Designing a nanobody against a ribosomal protein acetyltransferase

The target is the [ribosomal protein bS18]-alanine N-acetyltransferase from Alteromonadaceae, possibly just one domain of it.

Target sequence: MHIQLVSDTSCKRALAQAHGIHEASQFKPWSFATFADCTTAPYFGALAIKDDQVVGYALVLEVVDEATLMDIAVDKRCRQEGIGRALVEYVKQHAQHNKMTSMWLEVRASNIGAINLYEHTGFEHIEVRKGYYQTANGKEDAQIMKASL

The binder is a 126-residue nanobody.

Starting sequence: EVQLQASGGGLVQAGGSLRLSCAASGRTVFIYITAWFRQAPGKEREFVTAIDAAGTRTSYTDSVKGRFTISRDNAKNTVYLEMNSLKPEDTAVYYCATSRGFNWDLAGEEDFYDYWGQGTQVTVSS

The site spans helix, strand and loop. Initially, the binder's CDR1 lies against target strand residues including T68, M70 and W104, CDR2 meets target D37 and Y43, and CDR3 reaches target loop residues W30 and Y132. Numbering runs sequentially along each chain, without an antibody scheme.

All structures and outcomes here come from computation, not from measurements of binding. Each round mutates the current lead, at first the starting nanobody, and is compared with it.

Round 1. Is binding preserved in Y32→F/A53→K? Prediction: preserved and improved, making this the current lead. In CDR1, F32 keeps tyrosine's packing on target L61, T68 and M70, so the hydroxyl seems dispensable. In CDR2, the longer K53 reaches target V63 as well as L61. Either mutation could explain the gain.

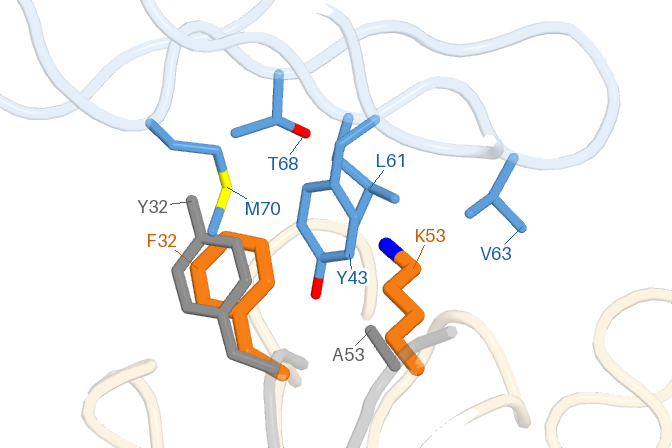
Y32→F/A53→K near target L61, V63, T68 and M70, with old side chains gray, new ones orange and target residues blue. Throughout, dashed lines are the polar contacts of just the one model drawn; some don't hold up in repeat predictions, and the text doesn't count them.

Round 2. Which way does affinity move with R57→E/G101→W? Prediction: sharply downward. Both original residues only graze the target, yet the variant has no reliable placement. Glutamate in CDR2 may repel target D37, or tryptophan in CDR3 may crowd target Y132.

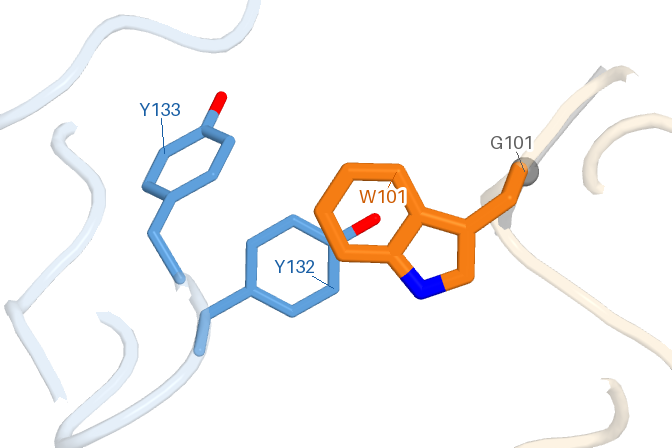
G101→W, overlaid on the earlier design's pose, beside target Y132 and Y133.

Round 3. Does V29→R/R57→L bind better or worse? Prediction: better, and both mutations carry forward. R29 retains valine's packing on target W104 and adds a salt bridge to target E66. L57 rests against target D37, which arginine only brushed in the lead. The new charge pair plausibly helps, though it is not tested alone.

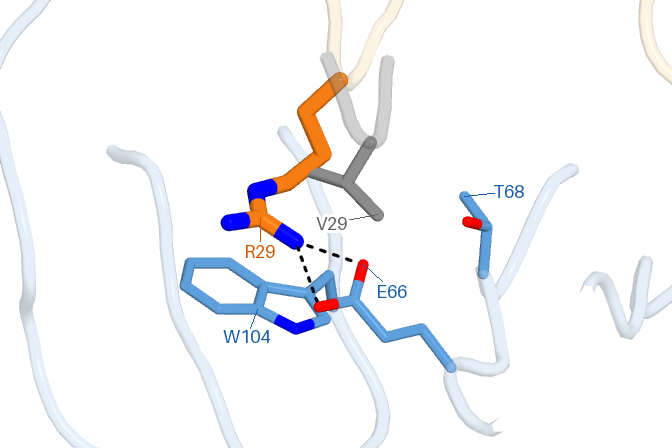
V29→R with target E66, T68 and W104.

Round 4. Would ordering A54→G/G101→E/F102→Y give you a better binder? Prediction: yes, and it becomes the current lead. G54 largely gives up alanine's packing on target P42 and Y43, while E101 makes no lasting contact. In CDR3, Y102 keeps phenylalanine's backbone hydrogen bond to target W30 and packing on W30, C38 and M70. These contacts do not explain the gain.

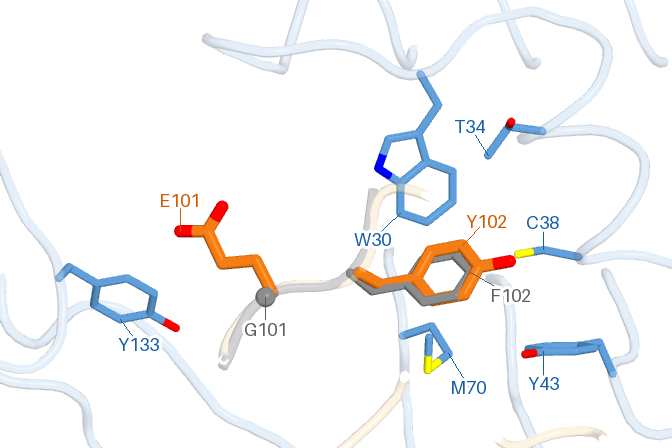
F102→Y/G101→E with target W30, C38, M70 and Y133.

Round 5. Is binding increased, decreased or unchanged by R29→P/G55→A/R100→H? Prediction: greatly decreased. P29 still touches target W104 and gains a backbone hydrogen bond to target T68, but loses the E66 salt bridge. H100 keeps only one of arginine's two hydrogen bonds to target Y132. Position 55 makes no steady contact either way, although replacing glycine could strain CDR2.

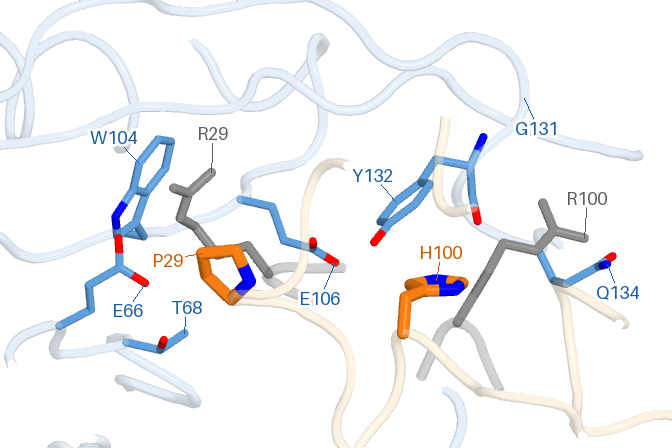
R100→H/R29→P with target E66, T68, W104 and Y132.

Round 6. Is binding preserved in R100→Y/Y102→S/N103→S? Prediction: no, it is much reduced. Y100 packs on target R129 and Y132 but drops a hydrogen bond. S102 keeps the backbone bond to target W30 while losing the ring's packing on W30, C38 and M70, and S103 loosens its contact with W30. Stripping away this hydrophobic contact is a likely cost.

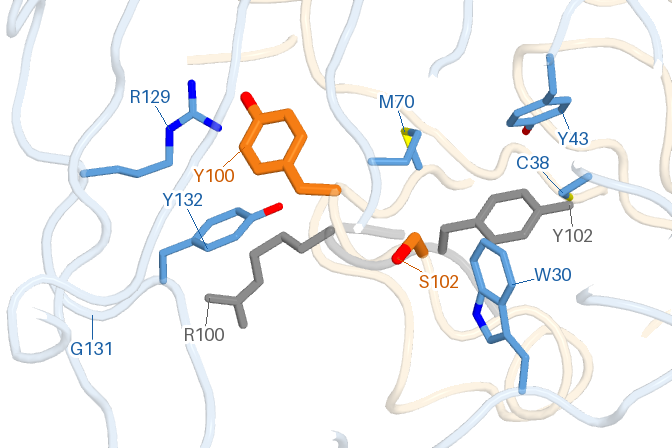
Y102→S/R100→Y with target W30, C38, M70, R129 and Y132.

Round 7. Which way does affinity move with D52→N/R100→T/L106→Y/F112→E? Prediction: upward, giving a new current lead. N52 keeps its hydrogen bond to target Y43 and adds one to target D37, an acid that suits an amide better than another acid. T100 hydrogen-bonds twice to target Y132. In CDR3, two previously unengaged positions now meet target K28, Y106 by packing and E112 by a salt bridge. Binder G54 and T56 also gain hydrogen bonds, to target Y43 and D37 respectively. No single mutation can claim the credit.

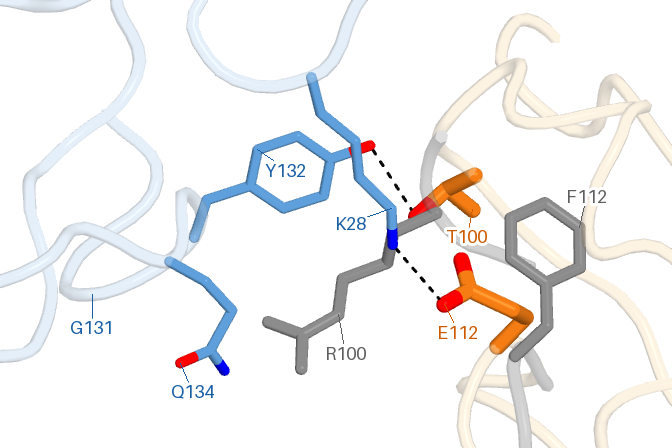
R100→T/F112→E with target K28 and Y132.

Round 8. Does R27→H/G54→N bind better or worse? Prediction: far worse. In CDR1, H27 trades arginine's salt bridge to target E127 for a hydrogen bond and packing. N54 packs on target P42 and Y43 and hydrogen-bonds to Y43, but binder N52 loses both its hydrogen bonds. The added side chain may push CDR2 out of position.

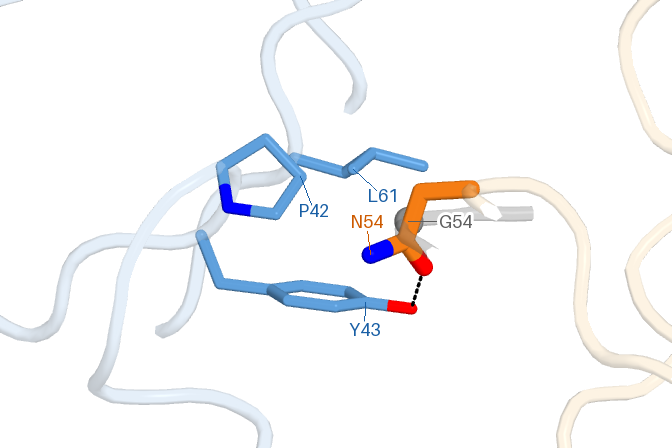
G54→N with target P42, Y43 and L61.

Round 9. Would ordering L57→R/T100→H/Y102→H/E112→F give you a better binder? Prediction: no, a much worse one. R57 gains a salt bridge to target D37, but binder N52 loses its bond there. H100 makes one hydrogen bond to target Y132 instead of two. The smaller H102 ring loses target T34, C38 and the backbone bond to W30, and F112 gives up the salt bridge to target K28.

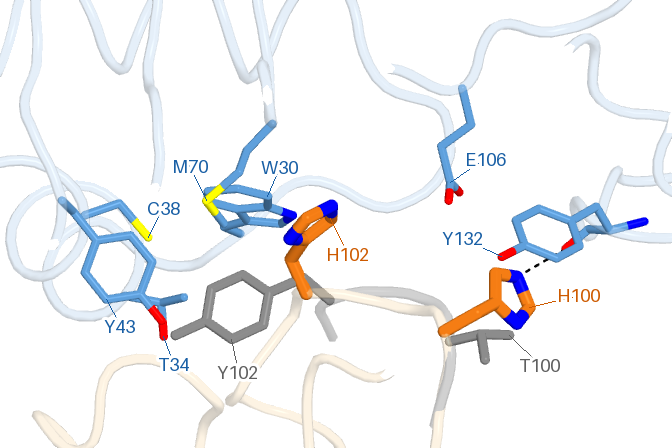
Y102→H/T100→H with target W30, T34, C38, M70 and Y132.

Round 10. Is binding increased, decreased or unchanged by R29→G/F30→E/F32→R? Prediction: decreased. G29 loses the salt bridge to target E66 and packing on target W104. F30 had nestled among target T68, W104, L105, E106 and I144, whereas E30 pairs with target R129 but sits near the like-charged E127. R32 keeps target M70, loses T68 and pairs with E106. Two new salt bridges apparently cannot repay these losses.

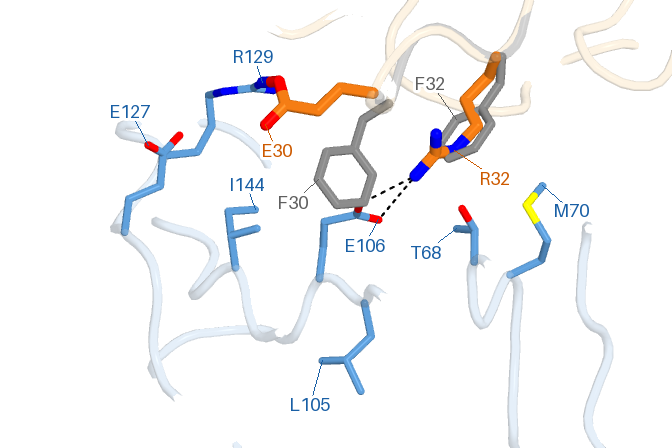
F30→E/F32→R with target M70, E106, E127, R129 and I144.

Round 11. Is binding preserved in F32→T/N52→Y? Prediction: no, it falls steeply, and no dependable pose emerges. Threonine may be too short to replace the ring against target T68 and M70, and tyrosine too bulky where N52 bonds to target D37 and Y43.

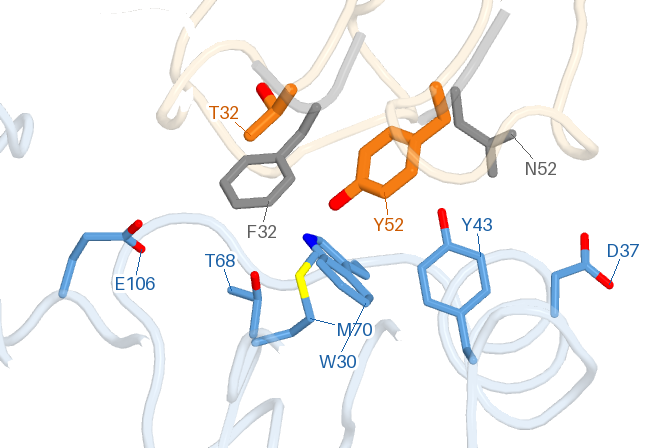
N52→Y/F32→T with target D37, Y43, T68 and M70.

Round 12. Which way does affinity move with L57→R/T100→H/E101→G/Y102→H? Prediction: downward. R57 again pairs with target D37 as binder N52 lets go, and H100 again keeps one bond to target Y132. H102 hydrogen-bonds to target M70 and E106 but loses T34 and C38. G101 removes only a glancing contact. The drop is milder than in round 9, perhaps because binder E112 remains, though position 101 also differs.

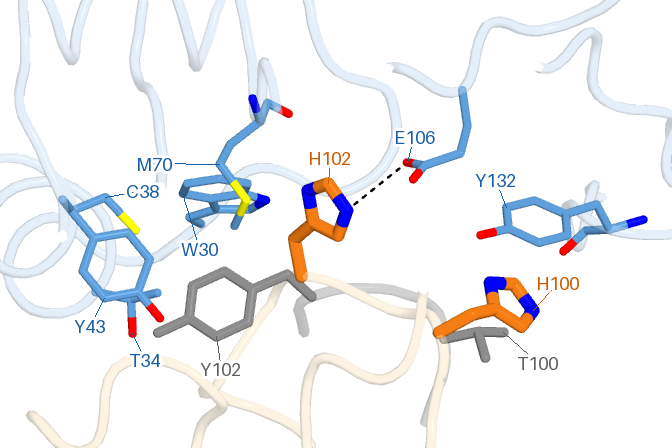
Y102→H/T100→H with target W30, C38, M70, E106 and Y132.

Round 13. Does R29→L/N52→L/D105→L/Y115→Q bind better or worse? Prediction: far worse, with no trustworthy pose. Leucine cannot reproduce R29's salt bridge to target E66, N52's hydrogen bonds to target D37 and Y43, or those from D105 in CDR3 to target S31 and T34. Y115 only skimmed target R129, so the three lost polar groups are the likelier cause.

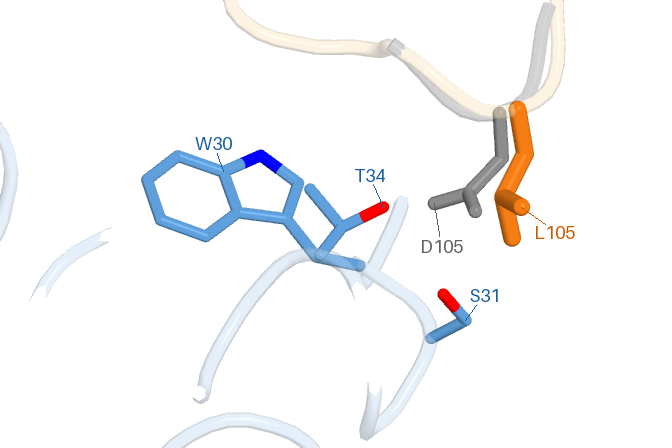
D105→L, overlaid on the earlier design's pose, beside target W30, S31 and T34.

Round 14. Would ordering N103→Y/D105→H give you a better binder? Prediction: no, a far weaker one. Y103 keeps asparagine's contact with target K28 and adds W30, but H105 disengages from target S31 and T34. Aspartate's compact carboxylate probably suits those hydroxyls and the S31 backbone better than a ring does.

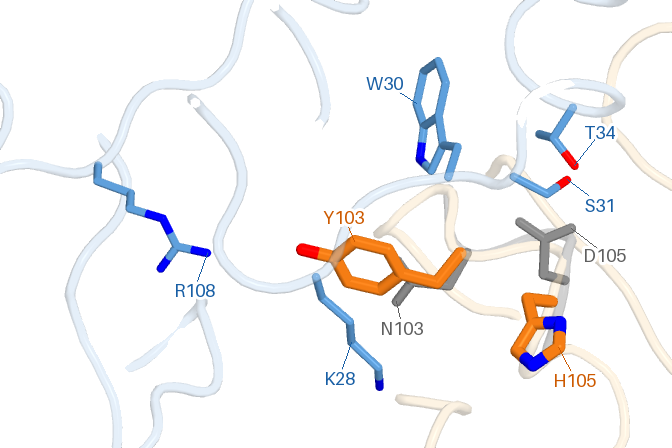
D105→H/N103→Y with target K28, W30, S31 and T34.

Round 15. Is binding increased, decreased or unchanged by L57→I/T100→S/D105→F? Prediction: strongly decreased. I57 keeps target D37 and adds T34, but S100 touches target Y132 without threonine's hydrogen bonds. F105, like histidine before it, loses target S31 and T34, again suggesting that the aspartate matters.

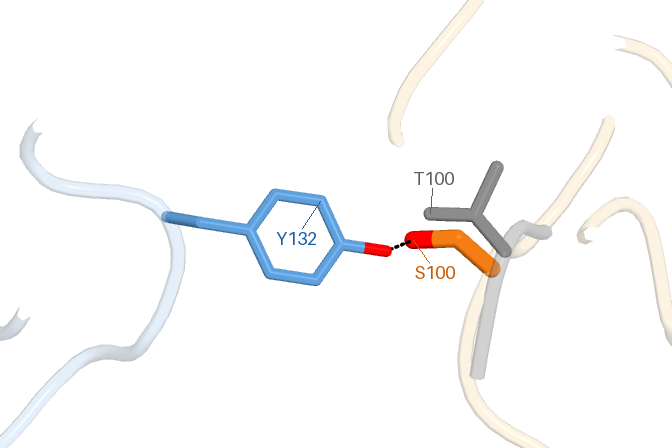
T100→S beside target Y132.

Round 16. Is binding preserved in R27→Y/W104→F? Prediction: no, it is reduced. Y27 removes a like-charge encounter with target R129, but swaps the E127 salt bridge for a hydrogen bond and packing. Binder position 104 only grazes target T34 either way, yet binder Y102 loses its backbone bond to target W30, hinting that tryptophan supports the shape of CDR3.

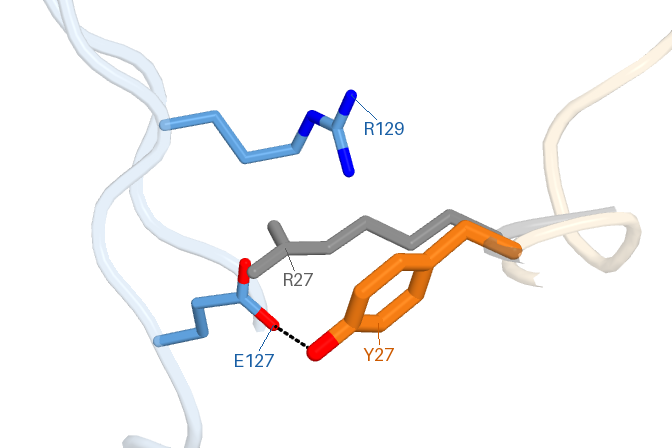
R27→Y with target E127 and R129.

Round 17. Which way does affinity move with T56→H/T100→Y? Prediction: steeply downward. H56 keeps threonine's hydrogen bond to target D37 and packs more widely, but binder N52 and G54 lose their hydrogen bonds, possibly through crowding. Y100 packs on target Y132 and bonds to R129, giving up threonine's two bonds to Y132.

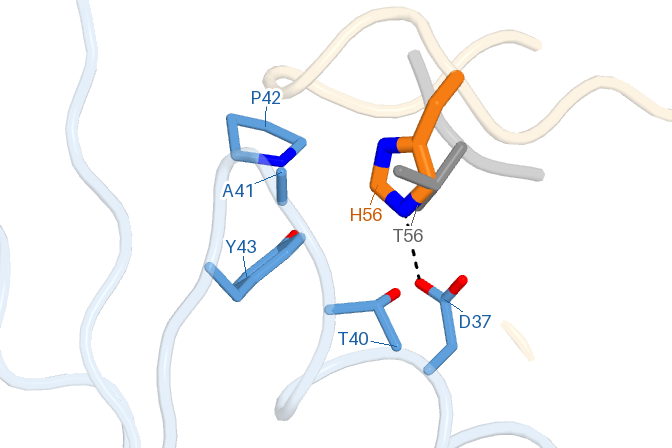
T56→H with target D37, P42 and Y43.

The best design overall comes from round 7 and carries the mutations of rounds 1, 3, 4 and 7. It is predicted to bind far better than the starting nanobody, with a confidently modelled interface.

Final sequence: EVQLQASGGGLVQAGGSLRLSCAASGRTRFIFITAWFRQAPGKEREFVTAINKGGTLTSYTDSVKGRFTISRDNAKNTVYLEMNSLKPEDTAVYYCATSTEYNWDYAGEEDEYDYWGQGTQVTVSS

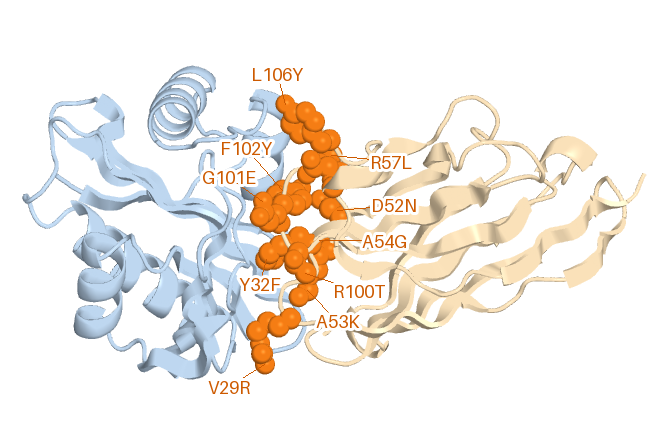
The whole final complex, with the target pale blue, the binder pale orange and side chains that differ from the start as orange spheres.

What does this target want? Since mutations always come in groups, single-position preferences remain inferences. The predictions favor aromatic rings at binder positions 30, 32 and 102, covering the target's T68, I144, M70, C38 and W30. They favor complementary charges too: binder R27 with target E127, R29 with E66, and E112 with K28.

Elsewhere, the predictions favor compact residues that make hydrogen bonds: binder N52, G54 and T56 against target D37 and Y43, T100 against target Y132, and D105 against target S31 and T34. They argue against extra bulk in that stretch of CDR2, shrinking the rings, replacing D105 with a hydrophobic or aromatic residue, and gaining a salt bridge at the expense of established packing and hydrogen bonds.